Designing a helical minibinder against a YadA family adhesin

An arginine stands out on the beta strands of this target, a positive charge amid hydrophobic and small polar residues. The target is a YadA family autotransporter adhesin from Pseudomonadota, and the binder is a 68-residue miniprotein that lays two helices against those strands. Every structure here, and every gain or loss of binding, is computed rather than measured.

Target sequence: MLTLVLLQQLLVGKPLPIADTVKTGDTTIDTNGLTIVGGPSITKTGINAAGTKVTNVKAGTEDTDAVNFSQLKATEKNINNKINNIDSKVNKVDKRLRAGIAGATATAGLPQAYLPGKSMLATAGDTYRNEAAIAVGYSRISDNGKVIYKLTGNSNTRGDFGGSIGMGYQW

Starting binder: DDDDREERRRFFERAQLRALEGMDAVLAKFDELEEAFEDEDGDDLSEHLEEGKEEFEAAQERFRRRLQ

The two are predicted to dock like this:
């Protein structure tokens, strides 16, 4: 008898305030969401993990998915690999450019024919920042001394080649 | 002593190879220039260039033979 009356009072006389608010200790559920004093929250403004981990996150696949830590680690590894490849390419380009400069400088050092009707075969070498090149030049002056042409070629320590054509008219 | 001689020999051999490669690059420039003057028949400059190329090729061949 008494037990049944107490149960009736709980079911009828006290509508559960759960329509508006439910509280248990530090946890509150209300119309704004779920909050835990000193802990995480889920509210109209979003989810606050309060410095705790969110674990068991499945790998994201859509643009608005969360990503997990394993996806970040994979991305970091891929980026590091690309950085290493770029570093290797920069070093290779640097050495090839240094060798090219050695070739151009060697070419600039080539003498040329200076007597009418004569030809000159010339060679020059240069070194530039641990790279080197050898240039060869052929030049020829016309019999009347007015026209000269010069053709050059070079080979460098990186296995690259260069060349040039020059012509002159003097009077 | 023996290592120094071998190092100098290798250096000289590599320099000779680069000189040969430089000569081949000069021949490539002759070919480019011949292409540029292809339509200039009977011209004194065109004939002068042909003579220069032949002279250069002869010098190149003599150099190659010395290295063999």
């Amino acid at each position: 008898m008494l037990t049944l009356v107490l149960l009736q009072q709980l079911l009828v006389g006290k509508p559960l305030p759960i329509a508006d608010t439910v509280k248990t200790g530090d946890t509150t559920i209300d119309t704004n969401g779920l909050t835990i004093v000193g802990g995480p929250s889920i509210t109209k403004t979003g989810i606050n993990a309060a410095g705790t981990k969110v674990t068991n996150v499945k790998a994201g696949t859509e643009d608005t998915d969360a990503v997990n830590f394993s996806q970040l680690k994979a991305t970091e590894k891929n980026i590091n690999n690309k950085i290493n490849n770029i570093d290797s390419k920069v070093n290779k380009v640097d050495k090839r450019l240094r060798a090219g400069i050695a070739g151009a400088t060697a070419t600039a050092g080539l003498p040329q024919a200076y007597l009418p009707g004569k030809s000159m075969l010339a060679t020059a070498g240069d070194t530039y920042r641990n790279e080197a090149a050898i240039a060869v030049g052929y030049s020829r002056i016309s019999d009347n001394g007015k026209v000269i042409y010069k053709l050059t070629g070079n080979s460098n320590t990186r296995g690259d080649f260069g060349g040039s054509i020059g012509m002159g008219y003097q009077w | 002593d023996d290592d120094d001689r071998e190092e100098r020999r290798r250096f000289f051999e590599r320099a000779q190879l680069r000189a040969l490669e430089g000569m081949d690059a000069v021949l490539a420039k002759f070919d480019e220039l011949e292409e540029a003057f292809e339509d200039e028949d009977g011209d004194d400059l065109s004939e002068h260039l042909e003579e220069g190329k032949e002279e250069f090729e002869a010098a190149q061949e003599r150099f190659r033979r010395r290295l063999q």

That arginine is Arg140, and all residues numbered above 100 belong to the target. Each mutant is built from and compared with the parent sequence, the best design so far.

The first mutant changes glutamate 21 to leucine, phenylalanine 37 to tyrosine, glycine 52 to aspartate and glutamate 55 to valine, which together are predicted to be very unfavorable to binding. In the parent, Glu21 hydrogen-bonds to target Ser155, Phe37 rests on Met167, and Glu55 bonds to Ser119, Tyr138 and Arg140. The mutant cannot be placed reliably, so lost polar bonds and crowding at position 52 are only possible causes.

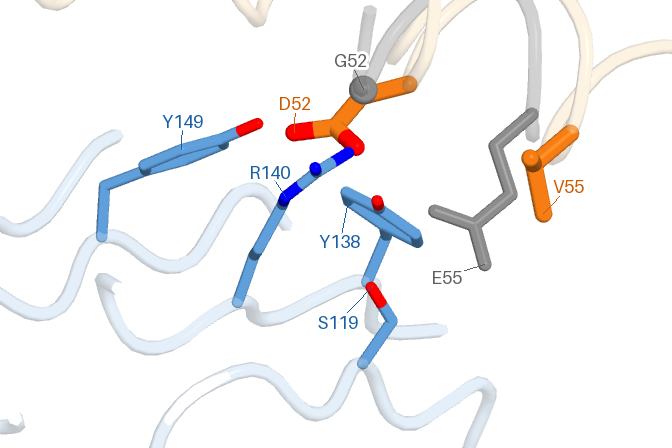
Glycine 52 to aspartate and glutamate 55 to valine on the parent's pose, with old side chains gray, new ones orange, and target Ser119, Tyr138, Arg140 and Tyr149 blue. Dashes in these pictures mark polar contacts in a single prediction; the text counts only contacts that most of the models share.

If the binder changes leucine 49 to asparagine, its predicted engagement is severely impaired. Leu49, on the second helix, lies against target Tyr149. No dependable complex emerges, perhaps because a polar amide covers that ring poorly.

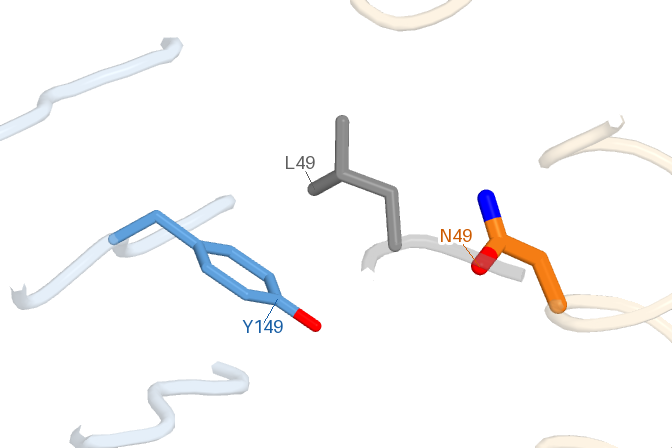
Leucine 49 to asparagine on the parent's pose, beside target Tyr149.

The computed effect of changing histidine 48 to aspartate is an improvement. His48 hydrogen-bonds to target Arg140 and leans on Tyr149. Asp48 forms a salt bridge with the arginine and a backbone hydrogen bond with the tyrosine. The complementary charge probably helps, and this mutant becomes the parent sequence.

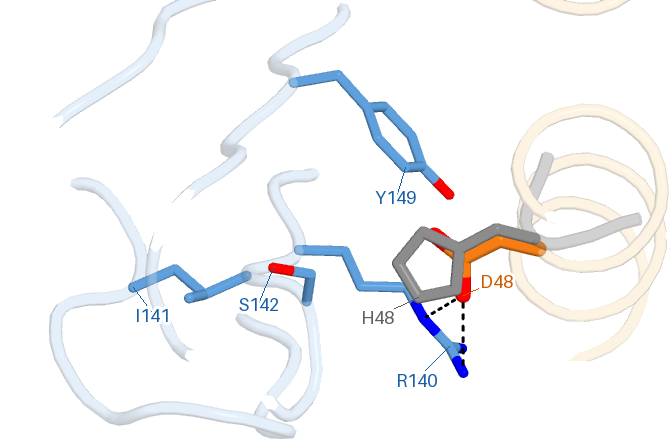
Histidine 48 to aspartate, with target Arg140, Ser142 and Tyr149.

Changing glutamate 32 to asparagine and aspartate 48 to glutamine seems highly unfavorable to modelled binding. Glu32 only grazes target Ile165, while Asp48 pairs with Arg140. Neutral glutamine cannot keep that salt bridge, but with no trustworthy structure, neither substitution can be singled out.

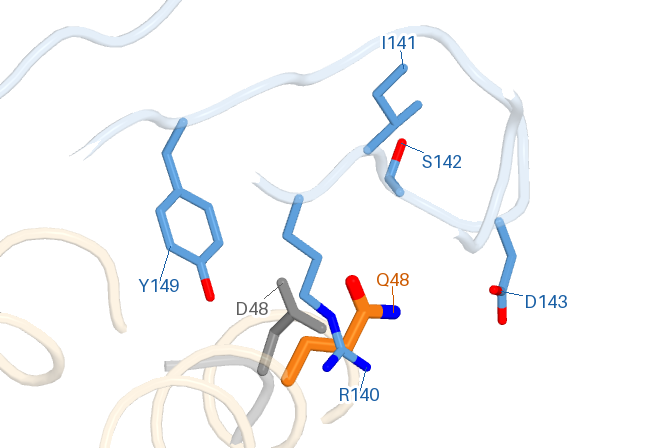
Aspartate 48 to glutamine on the parent's pose, near target Arg140, Ser142 and Tyr149.

If the binder changes glutamate 21 to asparagine, alanine 25 to valine, glutamate 32 to aspartate and glycine 52 to threonine, engagement is expected to suffer greatly. Ala25 sits against target Gly153, and Gly52 skims Tyr138 and Tyr149. Branched side chains may not fit these close approaches, though the mutant's placement is uncertain.

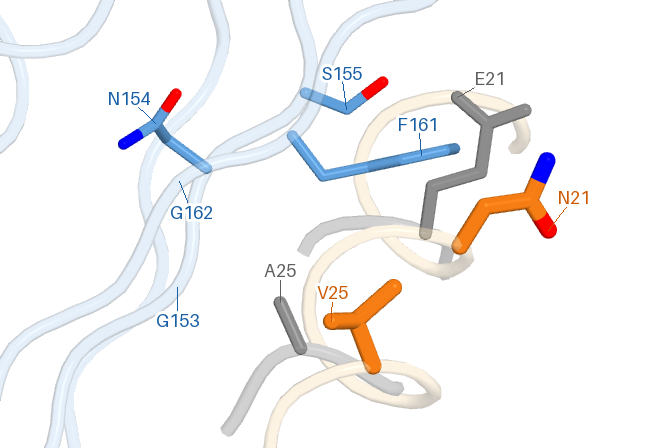
Glutamate 21 to asparagine and alanine 25 to valine on the parent's pose, near target Gly153, Ser155 and Phe161.

The predicted effect of changing glutamate 55 to lysine is a reduction in binding. The hydrogen bonds to target Ser119 and Tyr138 disappear, and the salt bridge with Arg140 gives way to neighboring positive charges. This position appears to suit an acid.

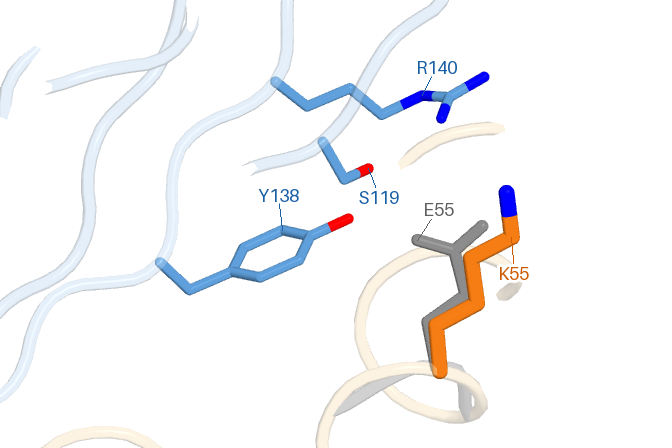
Glutamate 55 to lysine, with target Ser119, Tyr138 and Arg140.

Changing leucine 33 to histidine appears strongly unfavorable to computed binding. Leu33, on the first helix, meets target Ile165, and the mutant finds no convincing fit. A polar ring is probably a poor partner for this hydrocarbon surface.

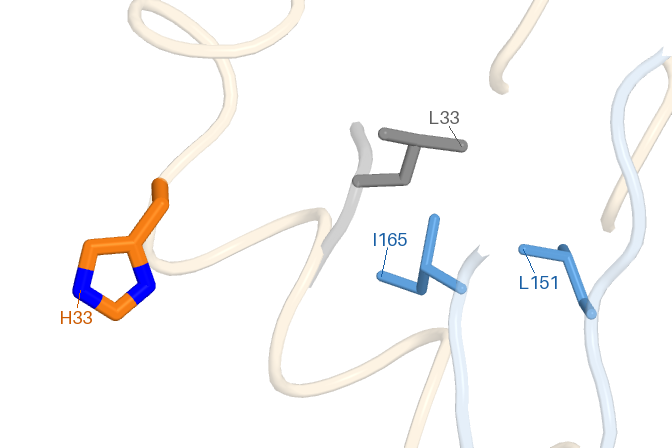
Leucine 33 to histidine on the parent's pose, near target Leu151 and Ile165.

If the binder changes glycine 22 to glutamate and glutamate 55 to leucine, predicted engagement falls sharply. Gly22 lies just off target Val136 and the strand from Gly153 to Ser155, where a long acid may lack room. Leucine also cannot supply the polar bonds of Glu55. Either could matter, and the bound arrangement is unresolved.

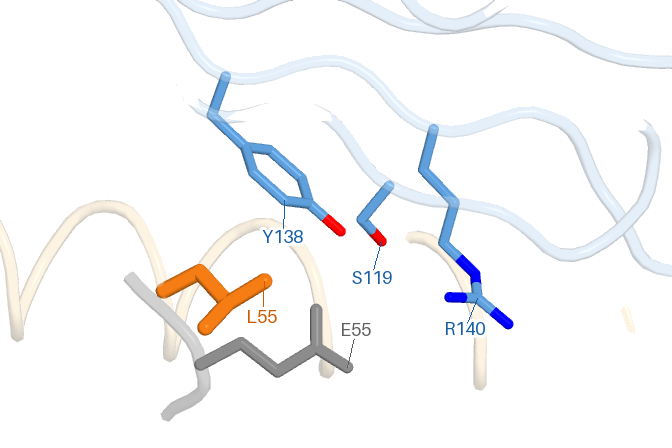
Glutamate 55 to leucine, with target Ser119, Tyr138 and Arg140.

The modelled effect of changing glycine 22 to alanine and aspartate 48 to leucine is an improvement. Ala22 settles against target Val136 and Asn154, which glycine hardly reaches, and alanine generally stabilizes helices. Leu48 gives up the salt bridge but lies against Arg140, Ser142 and Tyr149, keeping the backbone hydrogen bond. An acid at 48 is thus dispensable here, although the gain could come from either substitution. Both are carried forward.

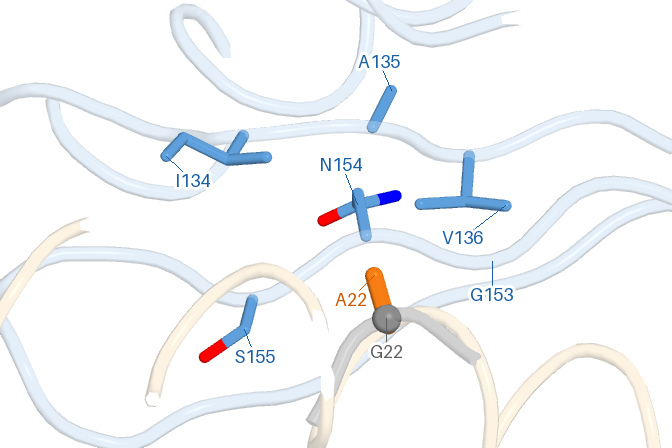
Glycine 22 to alanine, with target Val136, Gly153 and Asn154.

Changing arginine 18 to leucine, valine 26 to methionine, leucine 48 to glycine and glutamate 55 to lysine looks very unfavorable to predicted binding. In the parent, Arg18 reaches target Ile134, Ser155 and Asn156, and Val26 nestles among Val136, Leu151 and Thr152. No reliable structure shows what becomes of these contacts, but glycine removes the side chain at 48, and Lys55 has already fared poorly alone.

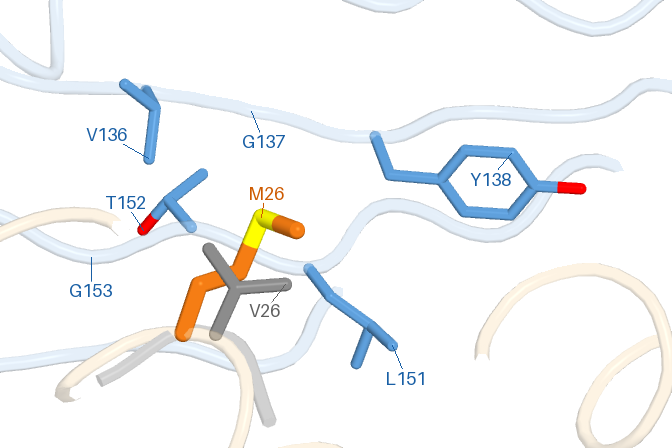
Valine 26 to methionine, with target Val136, Leu151 and Thr152.

If the binder changes leucine 17 to glutamine, alanine 19 to threonine, leucine 49 to isoleucine and arginine 64 to lysine, engagement is expected to be enhanced. Ile49 keeps the contact with target Tyr149, and Thr19, like alanine, only brushes Ile134 and Val136. Positions 17 and 64 make no lasting contact, while binder Arg18 trades Asn156, hydrogen bond included, for Thr157. These contacts do not explain the gain. All four substitutions enter the parent sequence.

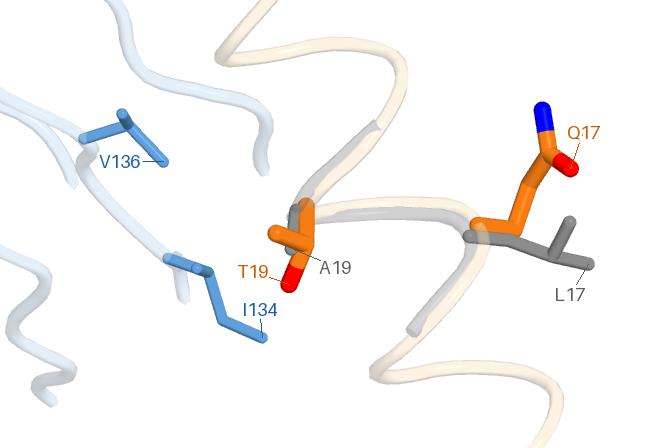
Alanine 19 to threonine and leucine 17 to glutamine, with target Ile134 and Val136.

The computed effect of changing leucine 33 to methionine is about neutral. Methionine covers the same target residues, Tyr149, Leu151 and Ile165, although binder Ile49 loses touch with Tyr149. Set beside the histidine result, this suggests that position 33 needs a nonpolar side chain. The parent keeps leucine.

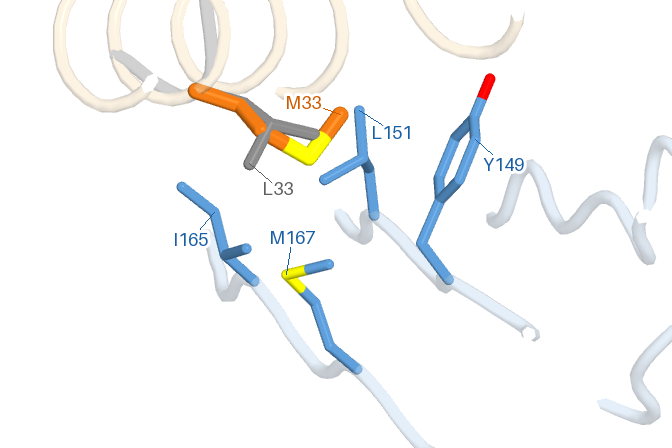
Leucine 33 to methionine, with target Tyr149, Leu151, Ile165 and Met167.

Changing phenylalanine 30 to valine and glutamate 32 to glycine seems highly unfavorable to modelled binding. Phe30 spans target Tyr138, Tyr149 and Leu151, a patch probably too broad for valine. Glu32 has little contact, but glycine could loosen its helix. Without a credible complex, both explanations stay open.

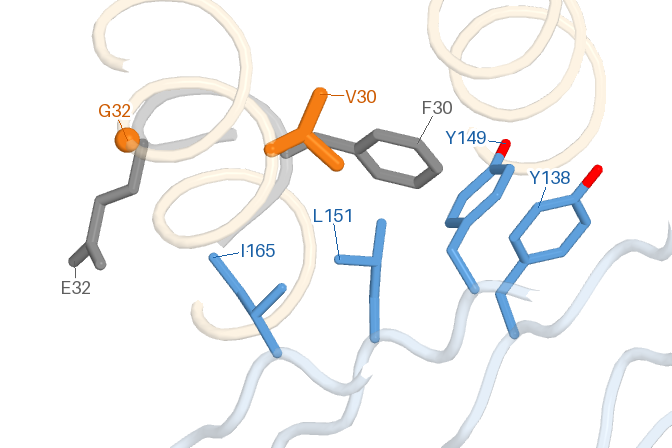
Phenylalanine 30 to valine and glutamate 32 to glycine, with target Tyr138, Tyr149, Leu151 and Ile165.

If the binder changes lysine 29 to tyrosine, phenylalanine 30 to tyrosine, leucine 33 to valine and glutamate 51 to serine, predicted engagement is greatly impaired. Lys29 stretches over target Leu151 and Gly163 to Ile165, beside binder Phe30 and Leu33, while Glu51 forms a salt bridge with Arg140. The mutant has no clear docking position, possibly because it reshapes the central packing and removes that bridge at once.

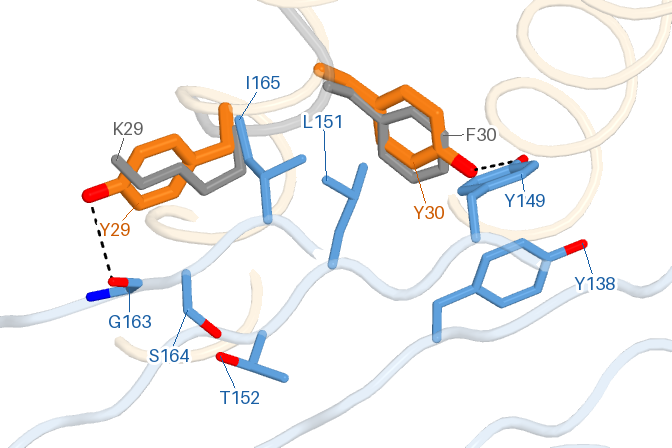
Lysine 29 to tyrosine and phenylalanine 30 to tyrosine, with target Tyr138, Tyr149, Leu151 and Ile165.

The predicted effect of changing alanine 59 to lysine is essentially neutral. The longer side chain rests on target Leu121, which alanine scarcely meets, but the added contact brings no evident benefit. The parent keeps alanine.

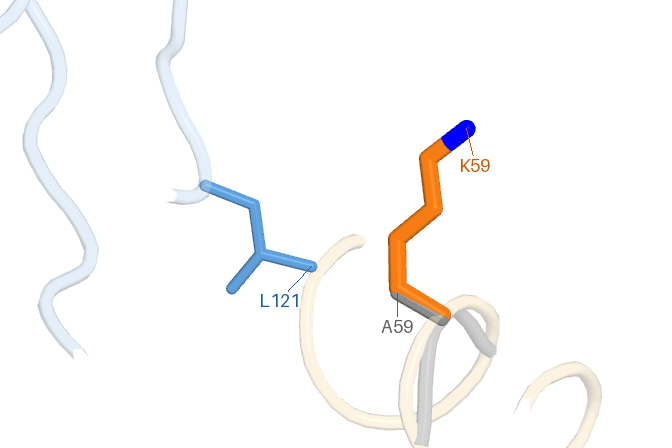
Alanine 59 to lysine, with target Leu121.

Changing glutamate 51 to tyrosine and glycine 52 to histidine appears very unfavorable to computed binding. Tyrosine cannot form the salt bridge with target Arg140, and histidine adds a ring where the helix passes Tyr138, Arg140 and Tyr149. Crowding is plausible, though the mutant's geometry is uncertain.

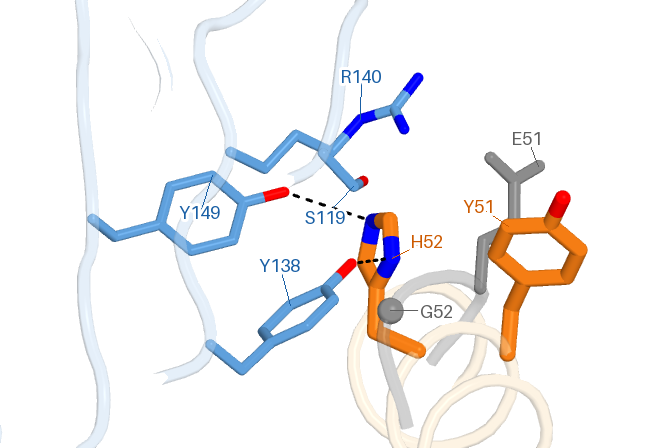
Glycine 52 to histidine and glutamate 51 to tyrosine, with target Tyr138, Arg140 and Tyr149.

The expected effect of changing glutamate 21 to arginine, leucine 48 to threonine, glutamate 51 to methionine and phenylalanine 56 to arginine is a large reduction in binding. In the parent, Glu21 bonds to target Ser155, Leu48 and Glu51 engage Arg140, and Phe56 covers Leu121 and Tyr138. No dependable fit emerges, and lost packing and added positive charge may both contribute.

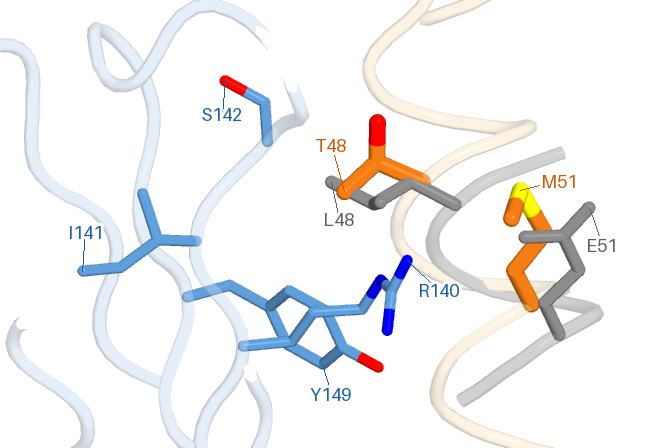
Leucine 48 to threonine and glutamate 51 to methionine, with target Arg140, Ser142 and Tyr149.

The best design carries Gln17, Thr19, Ala22, Leu48, Ile49 and Lys64. It is predicted to bind far better than the starting binder, with a confidently modelled interface.

Final binder: DDDDREERRRFFERAQQRTLEAMDAVLAKFDELEEAFEDEDGDDLSELIEEGKEEFEAAQERFKRRLQ

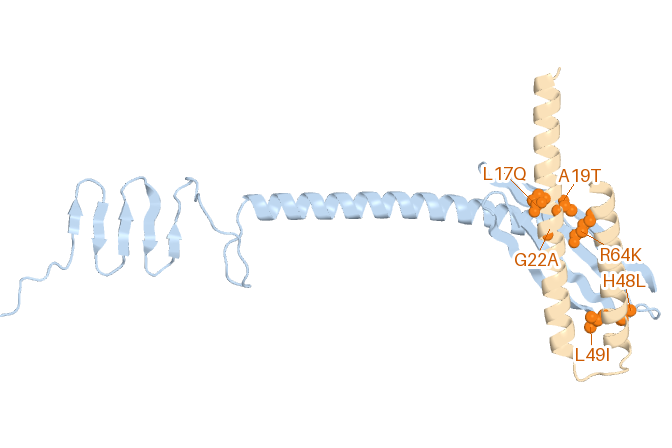
The final complex, with the target pale blue, the binder pale orange and the substituted side chains as orange spheres.

The predictions favor a binder that covers the target's hydrophobic strands and offers acids to Arg140. On the first helix, Val26, Phe30, Leu33 and the long side chain of Lys29 carry the central packing, with methionine also acceptable at 33. On the second, leucine or isoleucine at 49 covers target Tyr149, Leu48 lies along Arg140, and Phe56 meets Leu121 and Tyr138. Glu51 and Glu55 supply the negative charge, with the clearer evidence for Glu55.

The predictions argue against polar replacements at 33 and 49 and a positive charge at 55. They also suggest keeping residues small where the helices run close to the strands, with alanine at 22 and 25 and glycine at 52, although that lesson rests on mutants with several substitutions.